The starting design is a 75-residue minibinder that lays its strands, loops and first helix across a loop-rich surface of its target, a HAD family phosphatase from Chloroflexota. Every structure and binding effect described here is a computational prediction, not a measurement.

Target sequence: MRLIVLDCDGVISKGEAQPFNPALFARLADLNRRARRGEAVPAVTLNTGRPSPYVEAVMQAIEGWQPALFENGAGMYLPGPYQFKTTPLLTQTHKTALRQIVQRLDREFVQPGHLYWQPGKSVCHSLFAHPPRTISEFLPDVQATVAQISADFVAVPAVLALNIYPAHITKGSGLRWLAGEAGIAPAEMGGVGDSSSDVDFLRLVGRPAAPANATGDVKSVAEFVASGENAAGLLQILDYWQV

Starting design: MRRRRTFVFKVDGTRVYYYDADTGELLDTYDIPPNPQLDQVADGLAALVKYERDVDAYVAAVRDDGTITVYADED

In silico complex, binder last:
Amino acid sequence: MRLIVLDCDGVISKGEAQPFNPALFARLADLNRRARRGEAVPAVTLNTGRPSPYVEAVMQAIEGWQPALFENGAGMYLPGPYQFKTTPLLTQTHKTALRQIVQRLDREFVQPGHLYWQPGKSVCHSLFAHPPRTISEFLPDVQATVAQISADFVAVPAVLALNIYPAHITKGSGLRWLAGEAGIAPAEMGGVGDSSSDVDFLRLVGRPAAPANATGDVKSVAEFVASGENAAGLLQILDYWQV
Amino acid sequence: MRRRRTFVFKVDGTRVYYYDADTGELLDTYDIPPNPQLDQVADGLAALVKYERDVDAYVAAVRDDGTITVYADED
Repeated sequence: MRLIVLDCDGVISKGEAQPFNPALFARLADLNRRARRGEAVPAVTLNTGRPSPYVEAVMQAIEGWQPALFENGAGMYLPGPYQFKTTPLLTQTHKTALRQIVQRLDREFVQPGHLYWQPGKSVCHSLFAHPPRTISEFLPDVQATVAQISADFVAVPAVLALNIYPAHITKGSGLRWLAGEAGIAPAEMGGVGDSSSDVDFLRLVGRPAAPANATGDVKSVAEFVASGENAAGLLQILDYWQV
Repeated sequence: MRRRRTFVFKVDGTRVYYYDADTGELLDTYDIPPNPQLDQVADGLAALVKYERDVDAYVAAVRDDGTITVYADED
């Protein structure tokens, strides 16, 4: 195993606004330092839905030096050269359509005061409804607007948001991109995830694992399911891998 | 005749846990902002079930402890 690829929410922490585990972060940083100096241990990086500022900060905290994925494989952070890249799966036609989608949704839903953007996103955007309004009020109209501009983009409800993203960009497509960038085959990777969005990248890695809080479909593809949740589960996974 | 499925969602801080009520299986998780309005959360969850399963889904109950029940009628 040459690389460990971690989801963030439900793996390194419980989620948004929840504390990180300092002992876990110290252990991940130790792996990264040892791998960088040529010890026979894996480096550690990320594959997360979180935006690039989150990934930059977490990678700094774990002394990460391998490429990391953000926005569900739409972007990559390279710590060494300090670069941020957009997935090569977005053609110029996709980039033009994305600009048109964002501009149209802004004009039709945000400027009138119905919805507002989540800040900090570049490819995978989210719209929220101003209370007491709800996302279901706007979902059909937002979906129709996106579909009029491009069949390659979707608008999907989440709990409090409408997520607008290119349908062909996934954590799995991100993992293939990461593999090429790092020069490490997926078979030489460990992966940890907890939710359905992780299944496709976990199917690609040589050693998939999950914490106790993982969904049923994630547990079914994992070679090992920890008894602990979140960071405690990840520590058990690292012990199972003997790293 | 319709077939009714029951889904239960538990709001715990900034996460929502999505369960099949009959099996107890955790189906998925979602992130939300801190201190959400439960009525907006319940509406979003019903819309999500409707979209993902292509069924008539609606909120059956919202409890103060953050437990939300959604029915899905399949015909």

In one region, binder D12 and R15 form salt bridges with target K14 and D194, respectively, while binder T14 hydrogen-bonds to the backbone of target E16. In another, binder Y30, I32, V41 and L45 gather around target V159. Binder L26 and D28 rest against target T215, and the binder helix runs past target P131, T134, S136 and P157.

## Step 1: Positions 26 and 27

With L26->M and L27->V, the binder ranks about the same as the starting design, which is retained. L26 lies against target T215 and shares a backbone hydrogen bond with target G216, whereas methionine only brushes that loop. Position 27 is peripheral with either side chain. A close fit here appears dispensable.

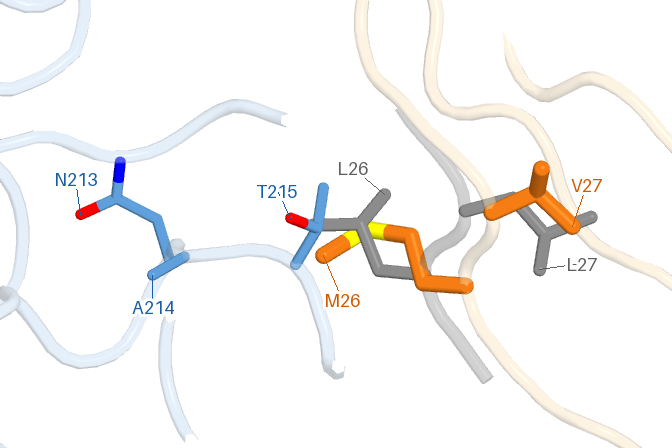
Binder L26->M and L27->V beside target N213, A214 and T215, with old side chains in gray, new ones in orange and target residues in blue. The close-ups each come from a single predicted structure, whose polar contacts are dashed; only those that persist from model to model count as bonds in the text.

## Step 2: Positions 12 and 16

The mutations D12->F and V16->K make the binder rank far worse, and it can no longer be placed reliably. Phenylalanine cannot replace the salt bridge to target K14, and lysine puts a charge where valine grazed the hydrophobic target V159. Either could be responsible.

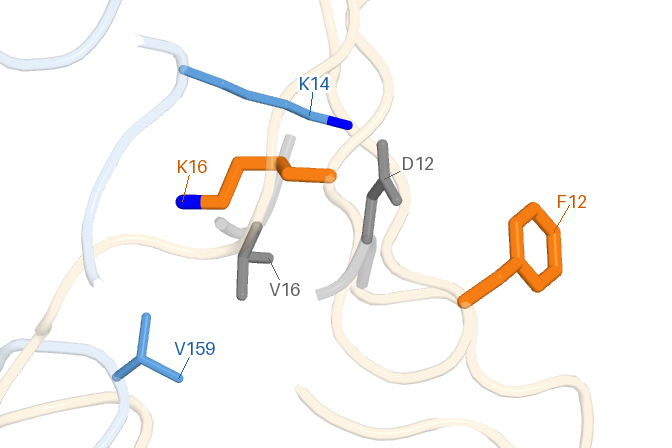
Binder D12->F and V16->K, overlaid on the earlier pose, with target K14 and V159.

## Step 3: Positions 26 and 29

Combining L26->A with T29->M leaves the ranking essentially unchanged. Alanine gives up leucine's hold on target T215 and G216, and methionine, like threonine, only skims target D194 and T215. Binder D31 also parts from target E16, and binder V41 from target V159. These losses seem tolerable, but the pair is not kept.

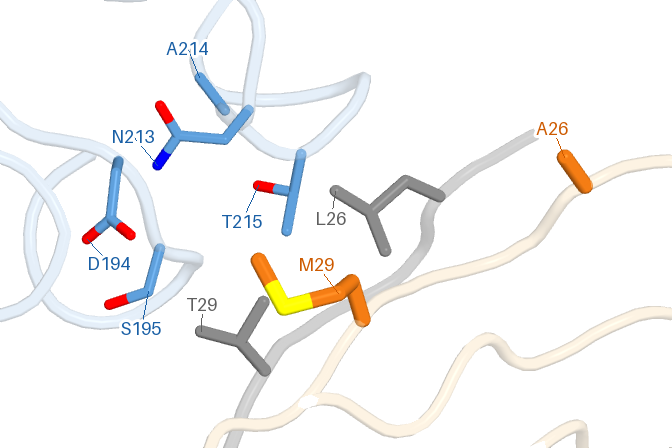
Binder L26->A and T29->M near target D194, S195 and N213 to T215.

## Step 4: Positions 32 and 37

A variant carrying I32->K and Q37->W ranks far worse. Binder I32 originally nestles against target V159 and L160, and binder Q37 against target P131; afterwards, no dependable binding mode emerges. Burying lysine among nonpolar side chains is probably costly, although the bulky tryptophan may also interfere.

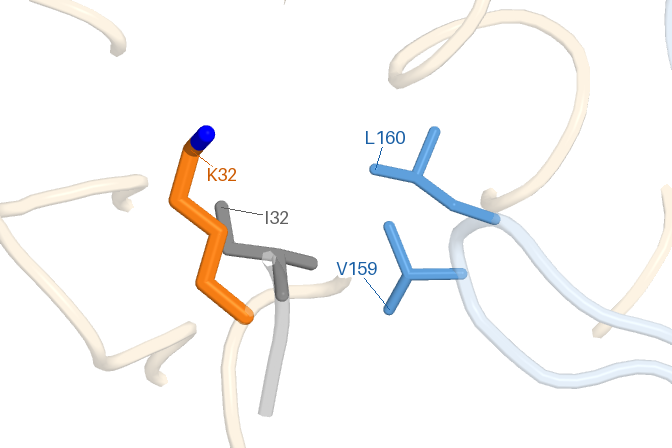
Binder I32->K, superimposed on the earlier pose, with target V159 and L160.

## Step 5: Positions 15 and 16

Introducing R15->K and V16->M gives a far worse rank and an uncertain placement. Binder R15 both pairs with target D194 and hydrogen-bonds to the backbone of target K14. Lysine keeps the charge but may lack the reach and branched head to do both. Methionine might also crowd the space near target V159.

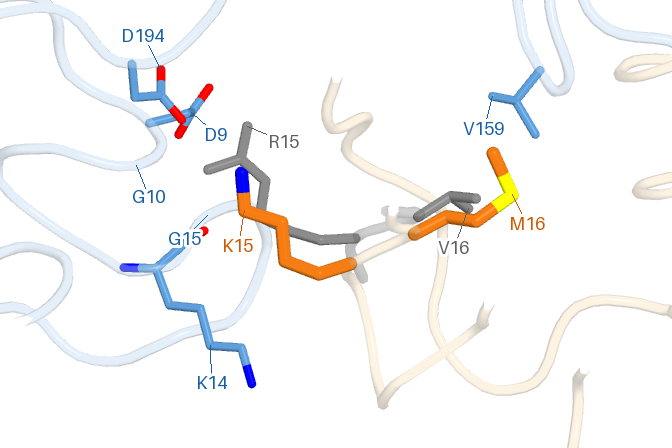
Binder R15->K and V16->M among target D9, K14, V159 and D194.

## Step 6: Positions 28 and 31

The pair D28->G and D31->M ranks roughly level with the starting design and is set aside. Methionine leans on target G15 and removes an acid from beside the acidic target D9. Glycine retains little contact with target T215, and binder L26 loses its hydrogen bond to target G216. Electrostatic relief and lost contacts may cancel out.

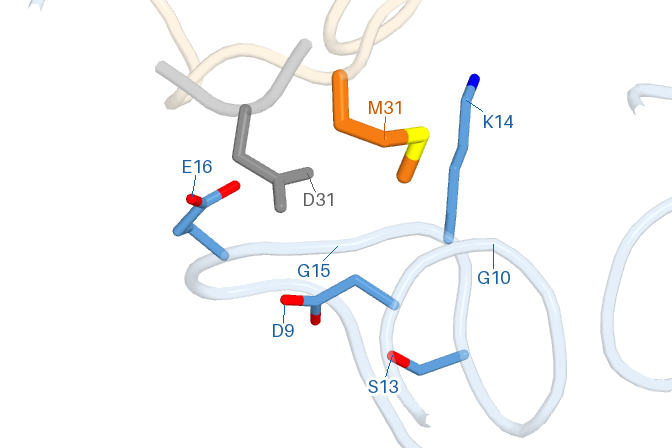
Binder D31->M beside target D9, G15 and E16.

## Step 7: Positions 29 and 41

After T29->G and V41->T, the design ranks far worse, with no trustworthy model of the complex. Threonine resembles valine in shape but would bring a hydroxyl to the nonpolar contact with target V159 and L160. Binder T29 hardly engages the target, so any harm from glycine may come through destabilizing its strand.

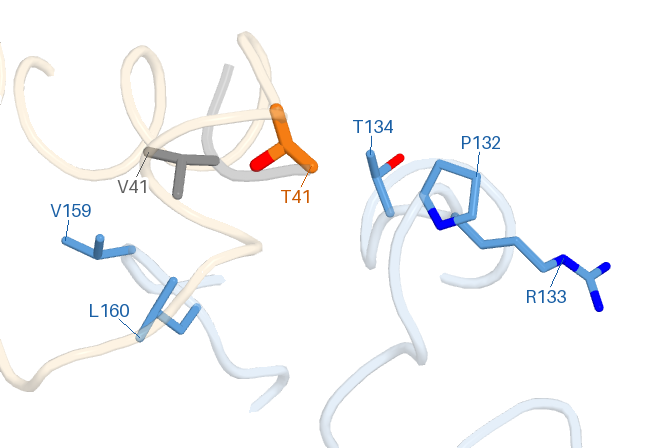
Binder V41->T with target P132 to T134, V159 and L160.

## Step 8: Positions 41 and 43

Together, V41->K and D43->S rank far worse, and the binder's position becomes unclear. Lysine would place a charge against target V159 and L160, while serine may not sustain aspartate's hydrogen bonds to target T134 and S136. This step and the previous one suggest that position 41 should be hydrophobic, though neither isolates it.

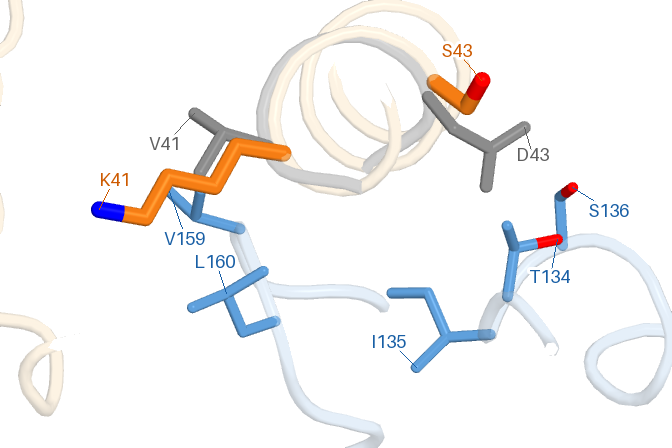
Binder V41->K and D43->S, overlaid on the earlier pose, with target T134, S136, V159 and L160.

## Step 9: Positions 28 and 45

The binder with D28->L and L45->M ranks worse and lacks a convincing docked arrangement. The original residues contact target T215 and V159, respectively. Leucine may suit the hydroxyl-rich surroundings of position 28 poorly, or flexible methionine may fit the hydrophobic cluster less well. The contacts do not settle the cause.

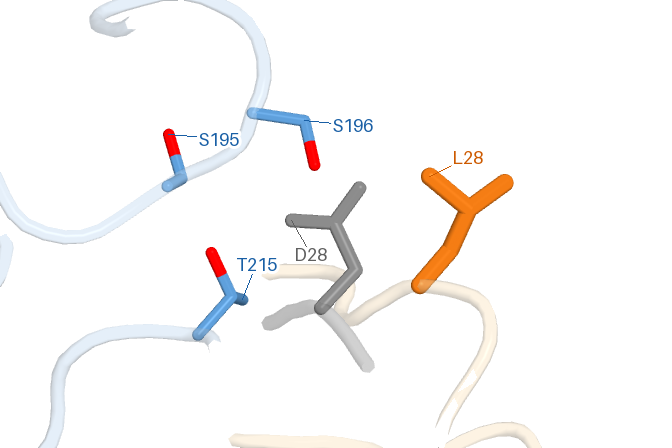
Binder D28->L near target S195, S196 and T215.

## Step 10: Positions 47 and 54

With A47->N and D54->G, the variant ranks better and becomes the best design so far. Alanine only grazes target S136, whereas the longer, polar asparagine sits against it. Nearby, binder L48 gains contact with target P157 and V159; elsewhere, binder T14 trades target E16 for Q18. Position 54 has no lasting target contact in either form, so asparagine is the likelier contributor, although glycine could act indirectly.

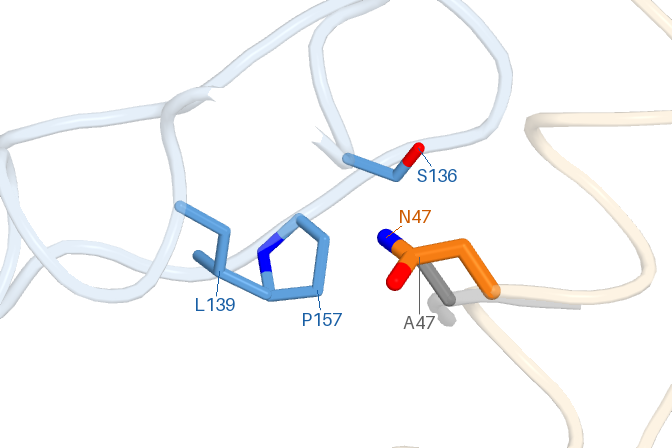
Binder A47->N with target S136, L139 and P157.

## Step 11: Positions 28 and 31

Adding D28->E and D31->S yields a better rank, and both are carried forward. Glutamate, one carbon longer, turns a glancing contact into a hydrogen bond with target S196, while serine removes the negative charge near target D9. Either change could help. Binder T14 returns to target E16, although binder Q40 and D43 lose hydrogen bonds to target R133 and T134.

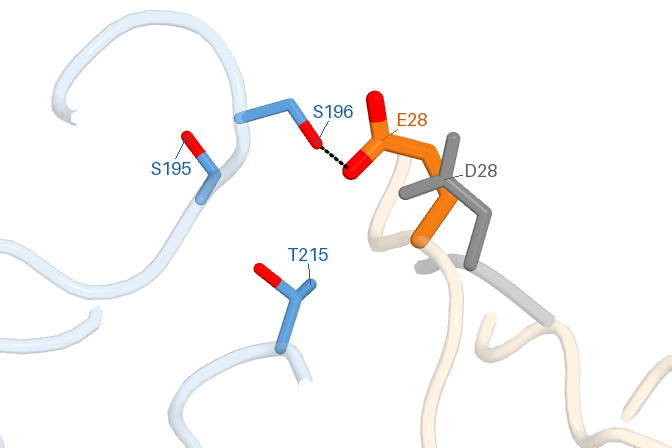
Binder D28->E beside target S195, S196 and T215.

## Step 12: Positions 14 and 15

The binder mutations T14->K and R15->E rank far worse than the best design so far, leaving the complex poorly defined. The first removes the threonine that engages target E16. The second replaces arginine with an acid facing target D9 and D194, plausibly turning attraction into repulsion.

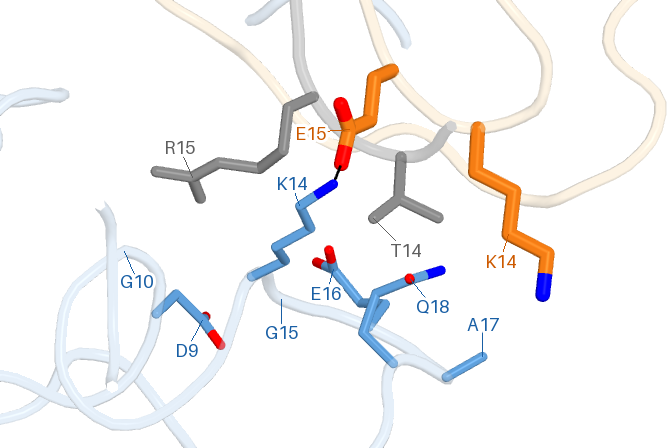
Binder T14->K and R15->E with target D9, K14, E16 and Q18.

## Step 13: Positions 26 and 31

When L26->H accompanies S31->D, the design ranks worse. Histidine preserves leucine's contacts and adds a hydrogen bond to the backbone of target A214, though binder E25 slips off target G216. The restored aspartate again lies near target D9, and that repulsion may outweigh the extra bonding.

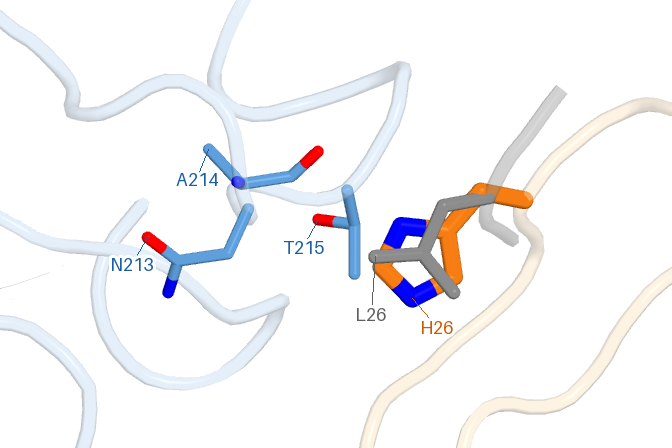
Binder L26->H next to target N213, A214 and T215.

## Step 14: Positions 26 and 28

Pairing L26->H with E28->T makes little difference to the rank, and neither is adopted. This time histidine makes no persistent contact, and threonine forfeits the hydrogen bond to target S196. Binder D12 loses its salt bridge and binder T14 shifts from target E16 to Q18, while binder R15 gains a possibly compensating hydrogen bond to target N230. Tolerance of histidine here points toward D31 as the liability in the previous step.

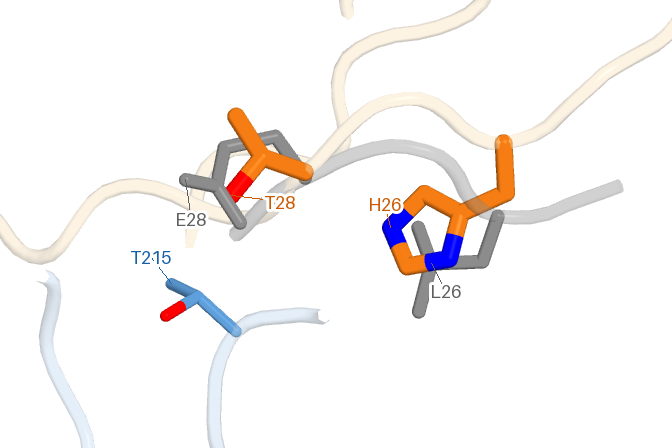
Binder L26->H and E28->T near target T215, with the old binder superimposed on the new pose.

## Step 15: Positions 36 and 43

The combination of P36->S and D43->E ranks better and is kept. Binder D43 has by now lost steady contact with the target, and the longer glutamate reaches target T134. Serine lightly touches target L160, which proline did not, and binder P34 gains contact with target E16. Added reach, a more flexible loop, or both may account for the gain.

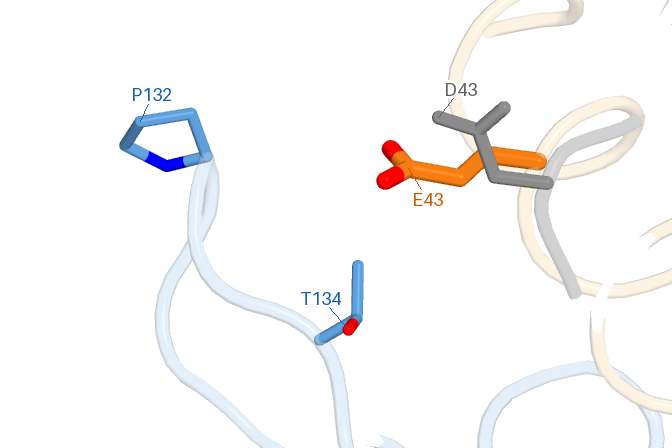
Binder D43->E with target P132 and T134.

## Step 16: Positions 15 and 44

With R15->Q and G44->V, the binder ranks far worse than the best design so far and has no reliable orientation. Neutral glutamine cannot form arginine's salt bridge to target D194. Valine also adds bulk where glycine lies close to target V159 and L160, and may push the helix away.

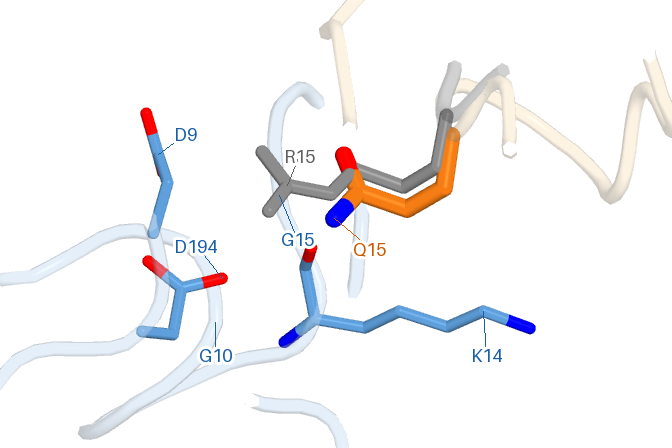
Binder R15->Q, overlaid on the earlier pose, with target D9, K14 and D194.

## The resulting design

The best design overall comes from step 15 and ranks far better than the start, with a confidently predicted interface. It carries D28->E, D31->S, P36->S, D43->E, A47->N and D54->G.

Final design: MRRRRTFVFKVDGTRVYYYDADTGELLETYSIPPNSQLDQVAEGLANLVKYERGVDAYVAAVRDDGTITVYADED

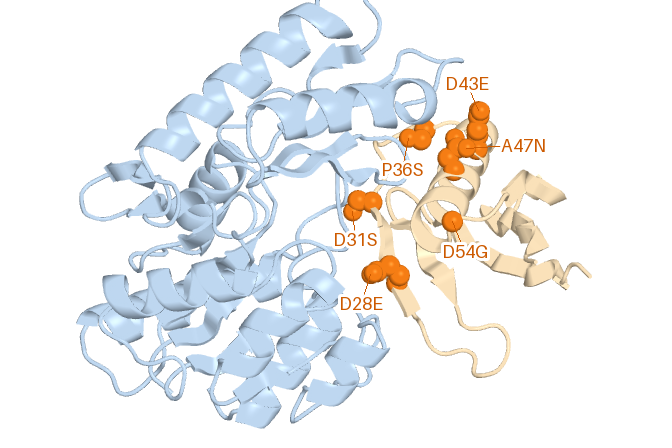
The final complex, with the target in pale blue, the binder in pale orange and side chains that differ from the start as orange spheres.

Because mutations come in pairs, preferences at single positions remain inferences. The predictions favor preserving two anchors. One is arginine at binder position 15, paired with target D194 and flanked by binder D12 and T14, which engage target K14 and E16. Every variant replacing this arginine ranks far worse, even with lysine. The other is the hydrophobic surface around target P157 to L160, covered by binder Y30, I32, L45, L48 and Y51. Binder V41 also appears worth keeping, although it is not among the main final contacts.

Around these anchors, the predictions favor polar side chains long enough to meet the target's serines and threonines: binder E28 at target S196, binder E43 at target T134, and binder N47, which ends up hydrogen-bonded to target S136. Threonine is also tolerated at binder position 28, position 26 accepts varied side chains, and a neutral serine suits position 31. The features to avoid in the binder appear to be an acid facing target D9 or D194, charge or polarity at positions 32 and 41, and possibly added bulk at positions 16 and 44.